Student: The target is NADH-quinone oxidoreductase subunit E, or possibly one domain of it, and the binder is an antibody Fv.

Target sequence: MTPTLEKAANKRIAQYPDDQRRSAVLPLLHEVQHRHGFISPESIEWVAEKLGIAAIKVVEVVTFYPGFRQKAPGKLHFRVCRTLSCAMGGSYELMGKLCELTGIDRGSADTHKDPISVSPCGSYSVEYAECLASCGTAPVCLVNDDFHEGVTPEKAESLITQYES

Starting design: VH: EVQLVESGGGLVQPKGSLKLSCATSGFFFLLYHMHWVRQAPGKDLEWVARINSESYDYATYYAASVKDRITISRDDSQSMLYLEMNSLRSEDTAMYYCVRVQNLDGTFAMLFWGQGTTLTVSS VL: EIQMTQTTSSLSASLGDRVTISCRASQDVRKNVNWYQQQPDGAVKLLIYYASSLHSGVPSRFSGSGSGTDYSLTITNLEQEDIATYFCQQDYGAVSTFGGGTKLEIK

Where does the binder sit?

Tutor: Its site spans helices around target P41 to V59, loops around Q70 to K75 and V118 to S123, and residues near the C-terminus. Numbering is sequential along each chain, and binder residues are marked heavy or light. Every structure and outcome here is a model's prediction, plausible but unverified by experiment.

Student: In the first trial, does heavy S55->A reduce affinity for the target?

Tutor: No, it is predicted to raise it. This CDR-H2 serine packs against target Q70 and hydrogen-bonds to it, while alanine keeps only the packing. Heavy Y61 also loses contact with target P120. The contacts don't explain the gain, though the hydroxyl seems dispensable. The mutation joins the baseline, our best design so far.

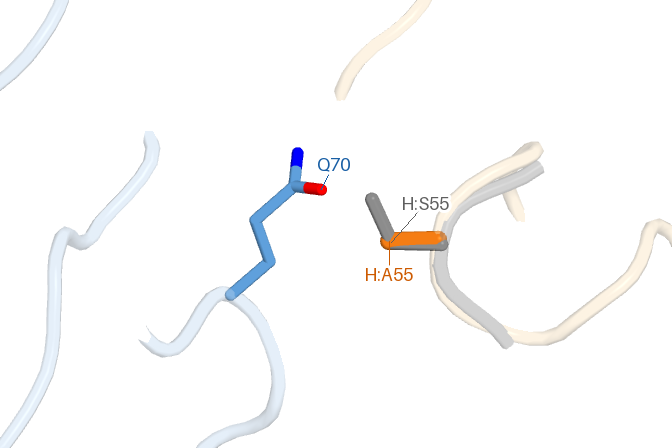
Heavy S55->A beside target Q70, with the old side chain gray, the new one orange and target residues blue. The close-ups each come from a single predicted structure, whose polar contacts are dashed; some don't hold up in repeat predictions, and the text doesn't count them.

Student: How does heavy G106->A change affinity?

Tutor: It probably lowers it. This CDR-H3 glycine makes a backbone-to-backbone hydrogen bond with target K75. Alanine loses it and only grazes target C121, and neighboring heavy D105 loses its own bond to K75. The loop may need glycine's flexibility to line up these bonds, so glycine stays.

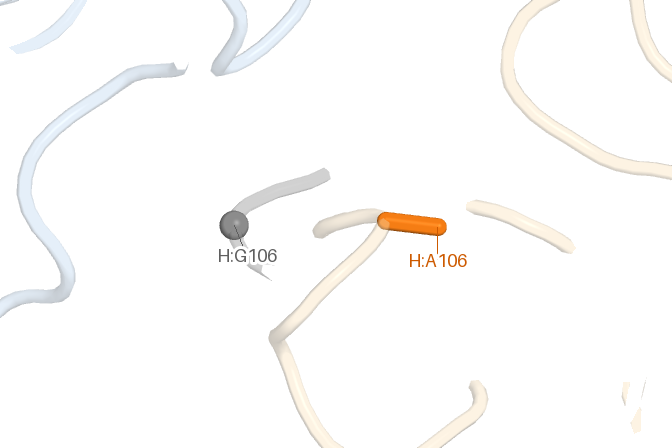
Heavy G106->A, with the old binder laid onto the new pose and no target residue close enough to draw.

Student: Does light R30->K make this a weaker binder?

Tutor: Yes, weaker in the prediction. This CDR-L1 arginine forms salt bridges with target E157 and E164 and rests against Y124 and E164. Lysine keeps only the E164 contacts, and several CDR-H3 hydrogen bonds disappear too. Arginine's broad guanidinium group likely spans two carboxylates better than lysine's single amine.

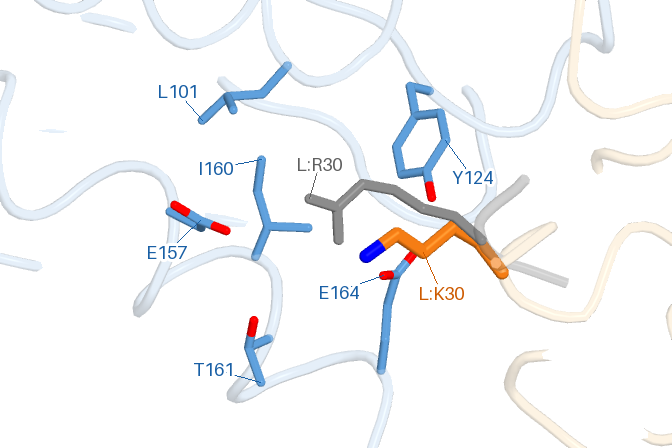
Light R30->K with target L101, Y124, E157, I160, T161 and E164.

Student: If we swap in light Y92->W, does the binder hold on any differently?

Tutor: Not really; predicted binding is about the same. The CDR-L3 tyrosine hydrogen-bonds to the backbone of target L101 and lies against Y124. Tryptophan trades that bond for packing on L101 and T102, while light D91 loses contact with target C121. Gains and losses may cancel, and the baseline stands.

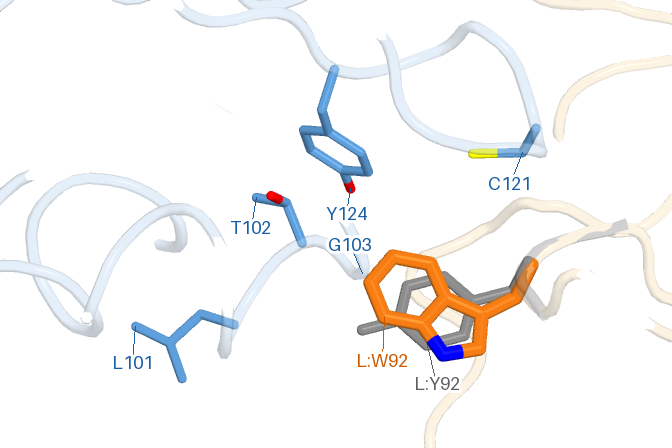
Light Y92->W with target L101, T102, G103, C121 and Y124.

Student: Does heavy Y56->I reduce affinity?

Tutor: Yes, a large drop is predicted. This CDR-H2 tyrosine packs against target K71 and V118 and hydrogen-bonds to the backbone of A72. With isoleucine the model cannot place the binder reliably, so the new contacts are unknown. A short, branched side chain presumably cannot replace the ring and its hydroxyl.

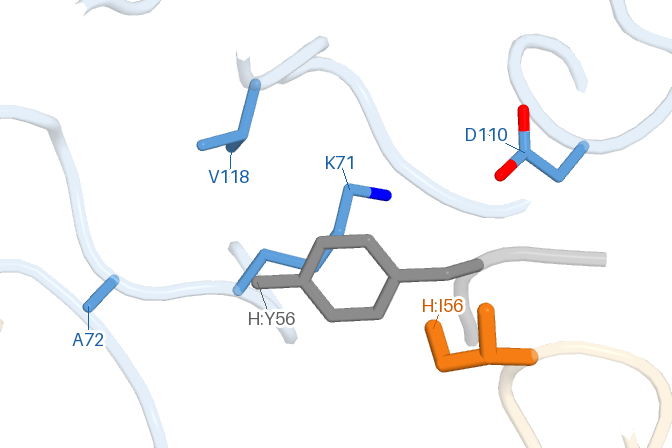
Heavy Y56->I with target K71, A72, D110 and V118.

Student: What does light Y50->L do to affinity?

Tutor: It probably lowers it. The CDR-L2 tyrosine lies against target K75, whereas leucine only brushes K75 and S123. Heavy D105 also loses its backbone bond to K75. A flat aromatic ring is likely a better resting surface for the long lysine side chain.

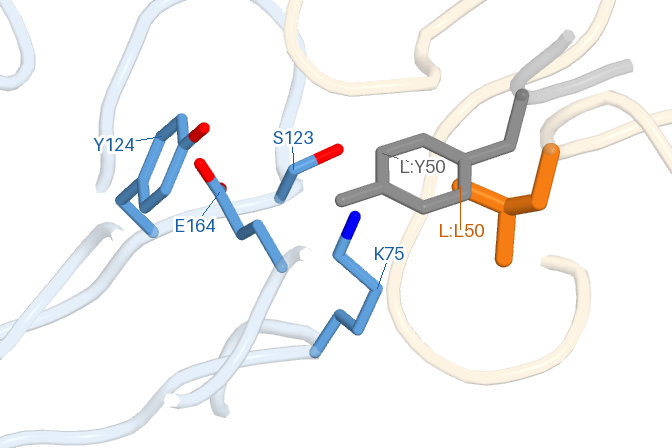
Light Y50->L with target K75, S123, Y124 and E164.

Student: Is the binder weaker with heavy F27->G?

Tutor: Yes, it is modelled as weaker. This CDR-H1 phenylalanine hardly reaches target E45, and glycine makes no lasting contact. The bigger change is next door, where heavy F28 leaves target A55, I56 and V59 and picks up E42. Heavy F27 may shape the loop so that its neighbor meets that hydrophobic patch.

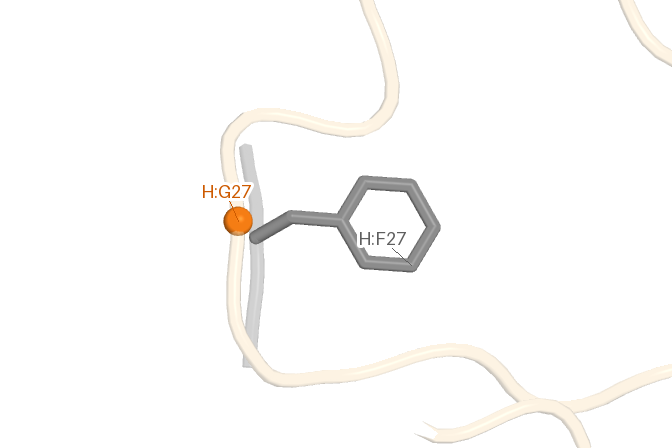
Heavy F27->G, with the old binder laid onto the new pose and no target residue near enough to show.

Student: With heavy D57->E, does the hold on the target change?

Tutor: Not really; the prediction is much as before. In this baseline the CDR-H2 aspartate only skims target H112. The longer glutamate packs against it and forms a hydrogen bond, but that may merely offset the cost of ordering a more flexible side chain. Aspartate stays.

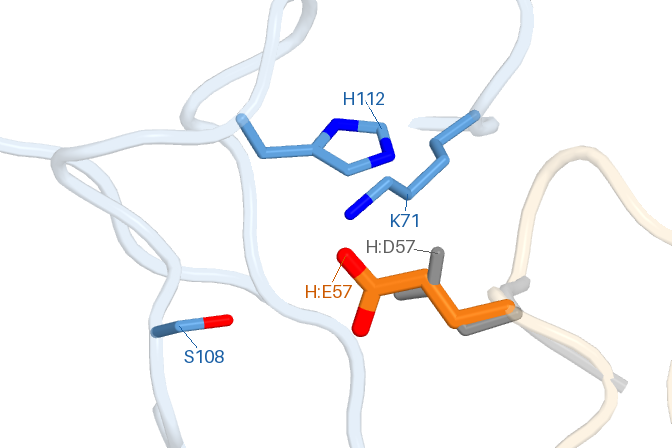
Heavy D57->E with target K71, S108 and H112.

Student: Does light Y92->F reduce affinity?

Tutor: No, it is expected to raise it. Without the hydroxyl, the ring gives up its bond to the backbone of target L101 and shifts its packing from Y124 to T102. Light R30 now hydrogen-bonds to that L101 backbone instead. Phenylalanine may leave room for the arginine that the bulkier tryptophan, itself lying against L101, does not. This mutation joins heavy S55->A in the baseline.

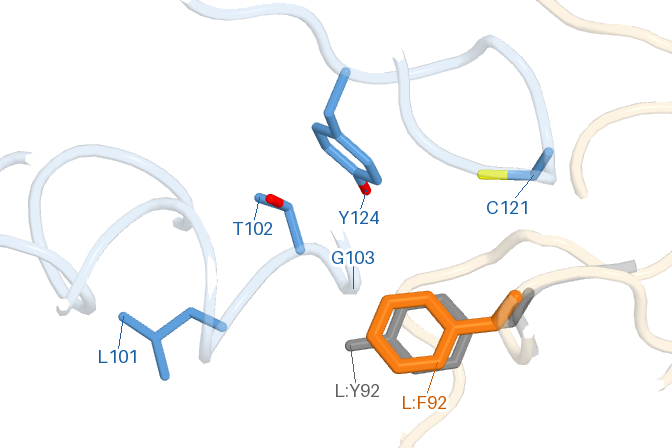
Light Y92->F with target L101, T102, G103, C121 and Y124.

Student: How does heavy Y56->W affect affinity?

Tutor: It probably lowers it sharply. Tryptophan still packs against target K71 and V118 but lacks tyrosine's bond to the A72 backbone. Heavy D57's bond to target H112, present in the new baseline, also goes, and heavy G106 switches from target K75 to S123. Together with the isoleucine result, this suggests the site needs tyrosine's particular shape and hydroxyl.

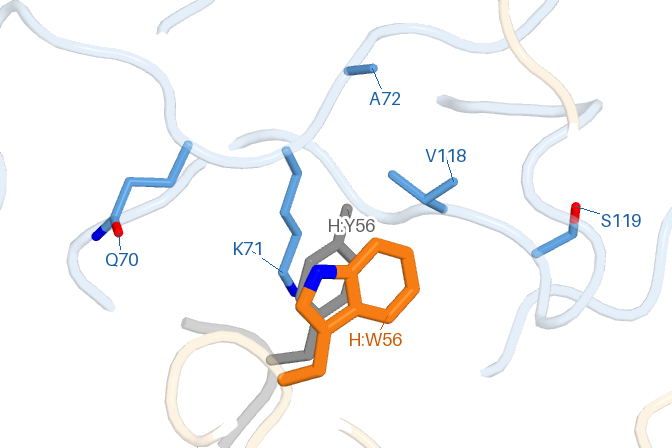
Heavy Y56->W with target Q70, K71, A72, V118 and S119.

Student: Does heavy F108->I weaken the binder?

Tutor: Yes, the predicted binding is far weaker. This CDR-H3 phenylalanine covers target C121 and G122, and its backbone bonds to that of C121. Isoleucine keeps only the G122 contact, while heavy G106 and T107 lose their contacts with target K75. Branching close to the backbone may disturb the loop, besides removing the flat ring.

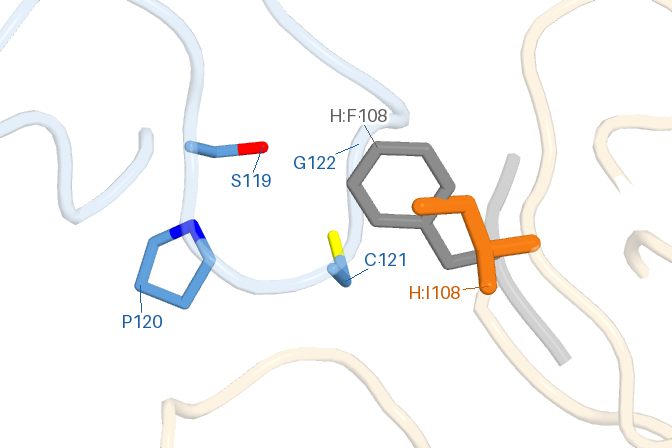
Heavy F108->I with target S119, P120, C121 and G122.

Student: If we swap in heavy T107->H, does it hold on differently?

Tutor: Not really; computed binding is about level. The CDR-H3 threonine touches target K75 and hydrogen-bonds to S123 and the C121 backbone. Histidine keeps only the S123 bond, but heavy G106 gains a backbone bond to S123 and heavy F108 reaches target V118. These may compensate, and threonine stays.

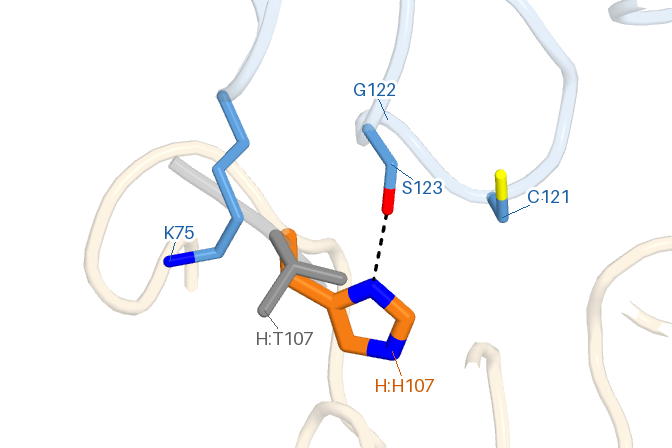
Heavy T107->H with target K75, C121, G122 and S123.

Student: Does light Y50->G reduce affinity?

Tutor: Yes, the prediction falls steeply. Glycine offers nothing to replace the ring against target K75. Farther away, heavy L30, R50 and Y56 lose their packing on target V59, P120 and V118, respectively. Leucine's loss was milder, which suggests that bulk helps here and a ring helps more.

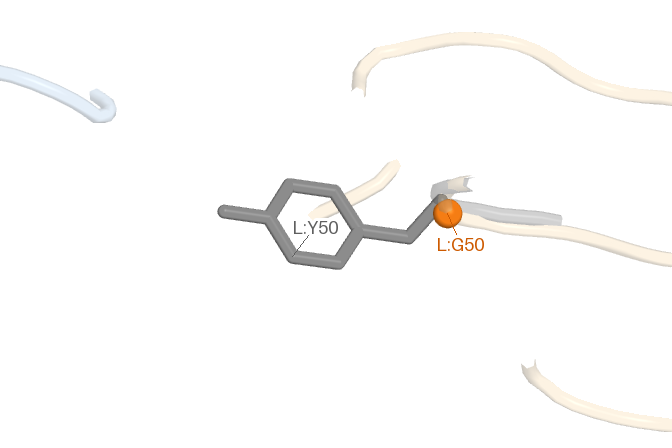
Light Y50->G, with the old binder laid onto the new pose and no target residue within drawing distance.

Student: How does light R30->I change affinity?

Tutor: It probably lowers it. Isoleucine packs against target I160 and E164, but both salt bridges go, along with the hydrogen bonds to L101 and Y124. Light D28 also comes close to target E164, pairing two negative charges. With lysine also falling short, this acidic patch seems to favor arginine's charge and shape together.

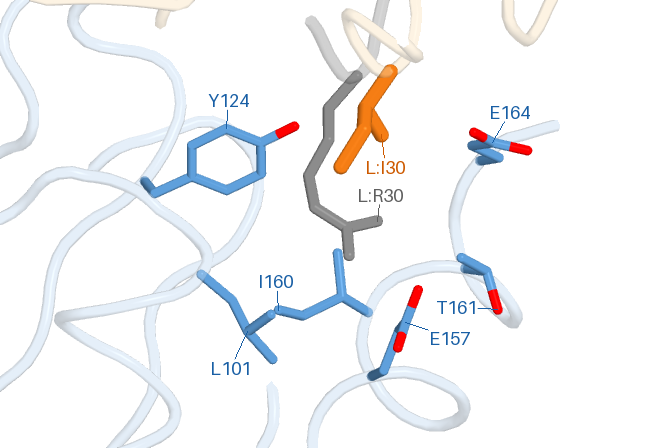
Light R30->I with target L101, Y124, E157, I160, T161 and E164.

Student: Does heavy G106->T make a weaker binder?

Tutor: Yes, far weaker in the model. Threonine touches target K75 and hydrogen-bonds to it, but glycine's backbone-to-backbone bond is gone. Heavy L30, R50 and D57 also lose contacts with target V59, P120 and H112, respectively. As with alanine, adding a side chain seems to upset the loop's fit.

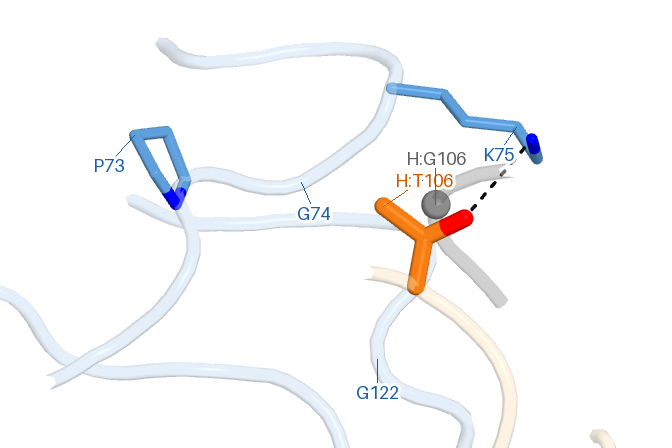
Heavy G106->T with target P73, G74, K75 and G122.

Student: And with heavy D105->Y, is the hold any different?

Tutor: Yes, it is predicted to loosen. Both residues bond to target K75 through their backbone, and light R30 loses its bond to target L101. These contacts don't clearly explain the drop. Aspartate's negative charge may help near the lysine, although no salt bridge is modelled.

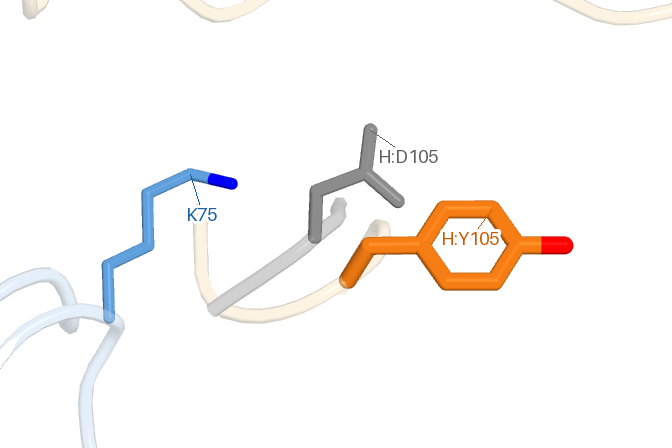
Heavy D105->Y beside target K75.

Student: Which design comes out best overall?

Tutor: The baseline carrying heavy S55->A/light Y92->F. Its predicted binding is far better than the starting design's, and its interface is modelled with confidence.

Final design: VH: EVQLVESGGGLVQPKGSLKLSCATSGFFFLLYHMHWVRQAPGKDLEWVARINSEAYDYATYYAASVKDRITISRDDSQSMLYLEMNSLRSEDTAMYYCVRVQNLDGTFAMLFWGQGTTLTVSS VL: EIQMTQTTSSLSASLGDRVTISCRASQDVRKNVNWYQQQPDGAVKLLIYYASSLHSGVPSRFSGSGSGTDYSLTITNLEQEDIATYFCQQDFGAVSTFGGGTKLEIK

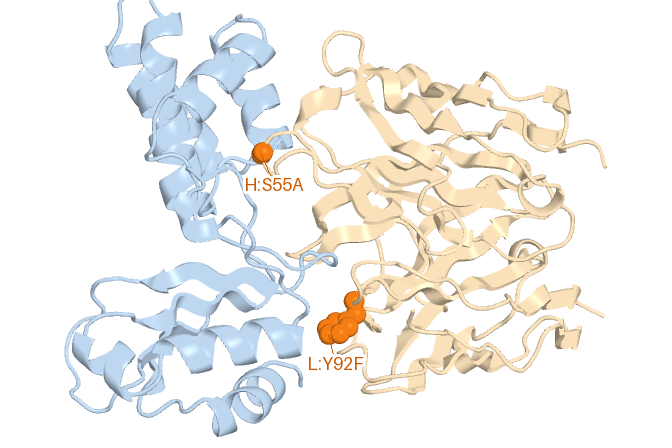
The whole final complex, with the target pale blue, the binder pale orange and the side chains that differ from the start as orange spheres.

Student: So what does this target want from a binder?

Tutor: The predictions favor three aromatic anchors: tyrosine at heavy 56 against target K71, A72 and V118, phenylalanine at heavy 108 over C121 and G122, and tyrosine at light 50 against K75. They favor glycine at heavy 106 for the backbone bond to target K75, with aspartate beside it at heavy 105, and arginine at light 30 for target E157 and E164. Heavy F28 covers the hydrophobic patch at target A55, I56 and V59, apparently supported by heavy F27.

Dropping a hydroxyl is favored at heavy 55, with alanine, and at light 92, with phenylalanine. Heavy 57 tolerates glutamate and heavy 107 tolerates histidine, without gain. The predictions argue against replacing the anchor rings, even with tryptophan at heavy 56, against adding a side chain at heavy 106, and against giving up the arginine that faces the acidic patch.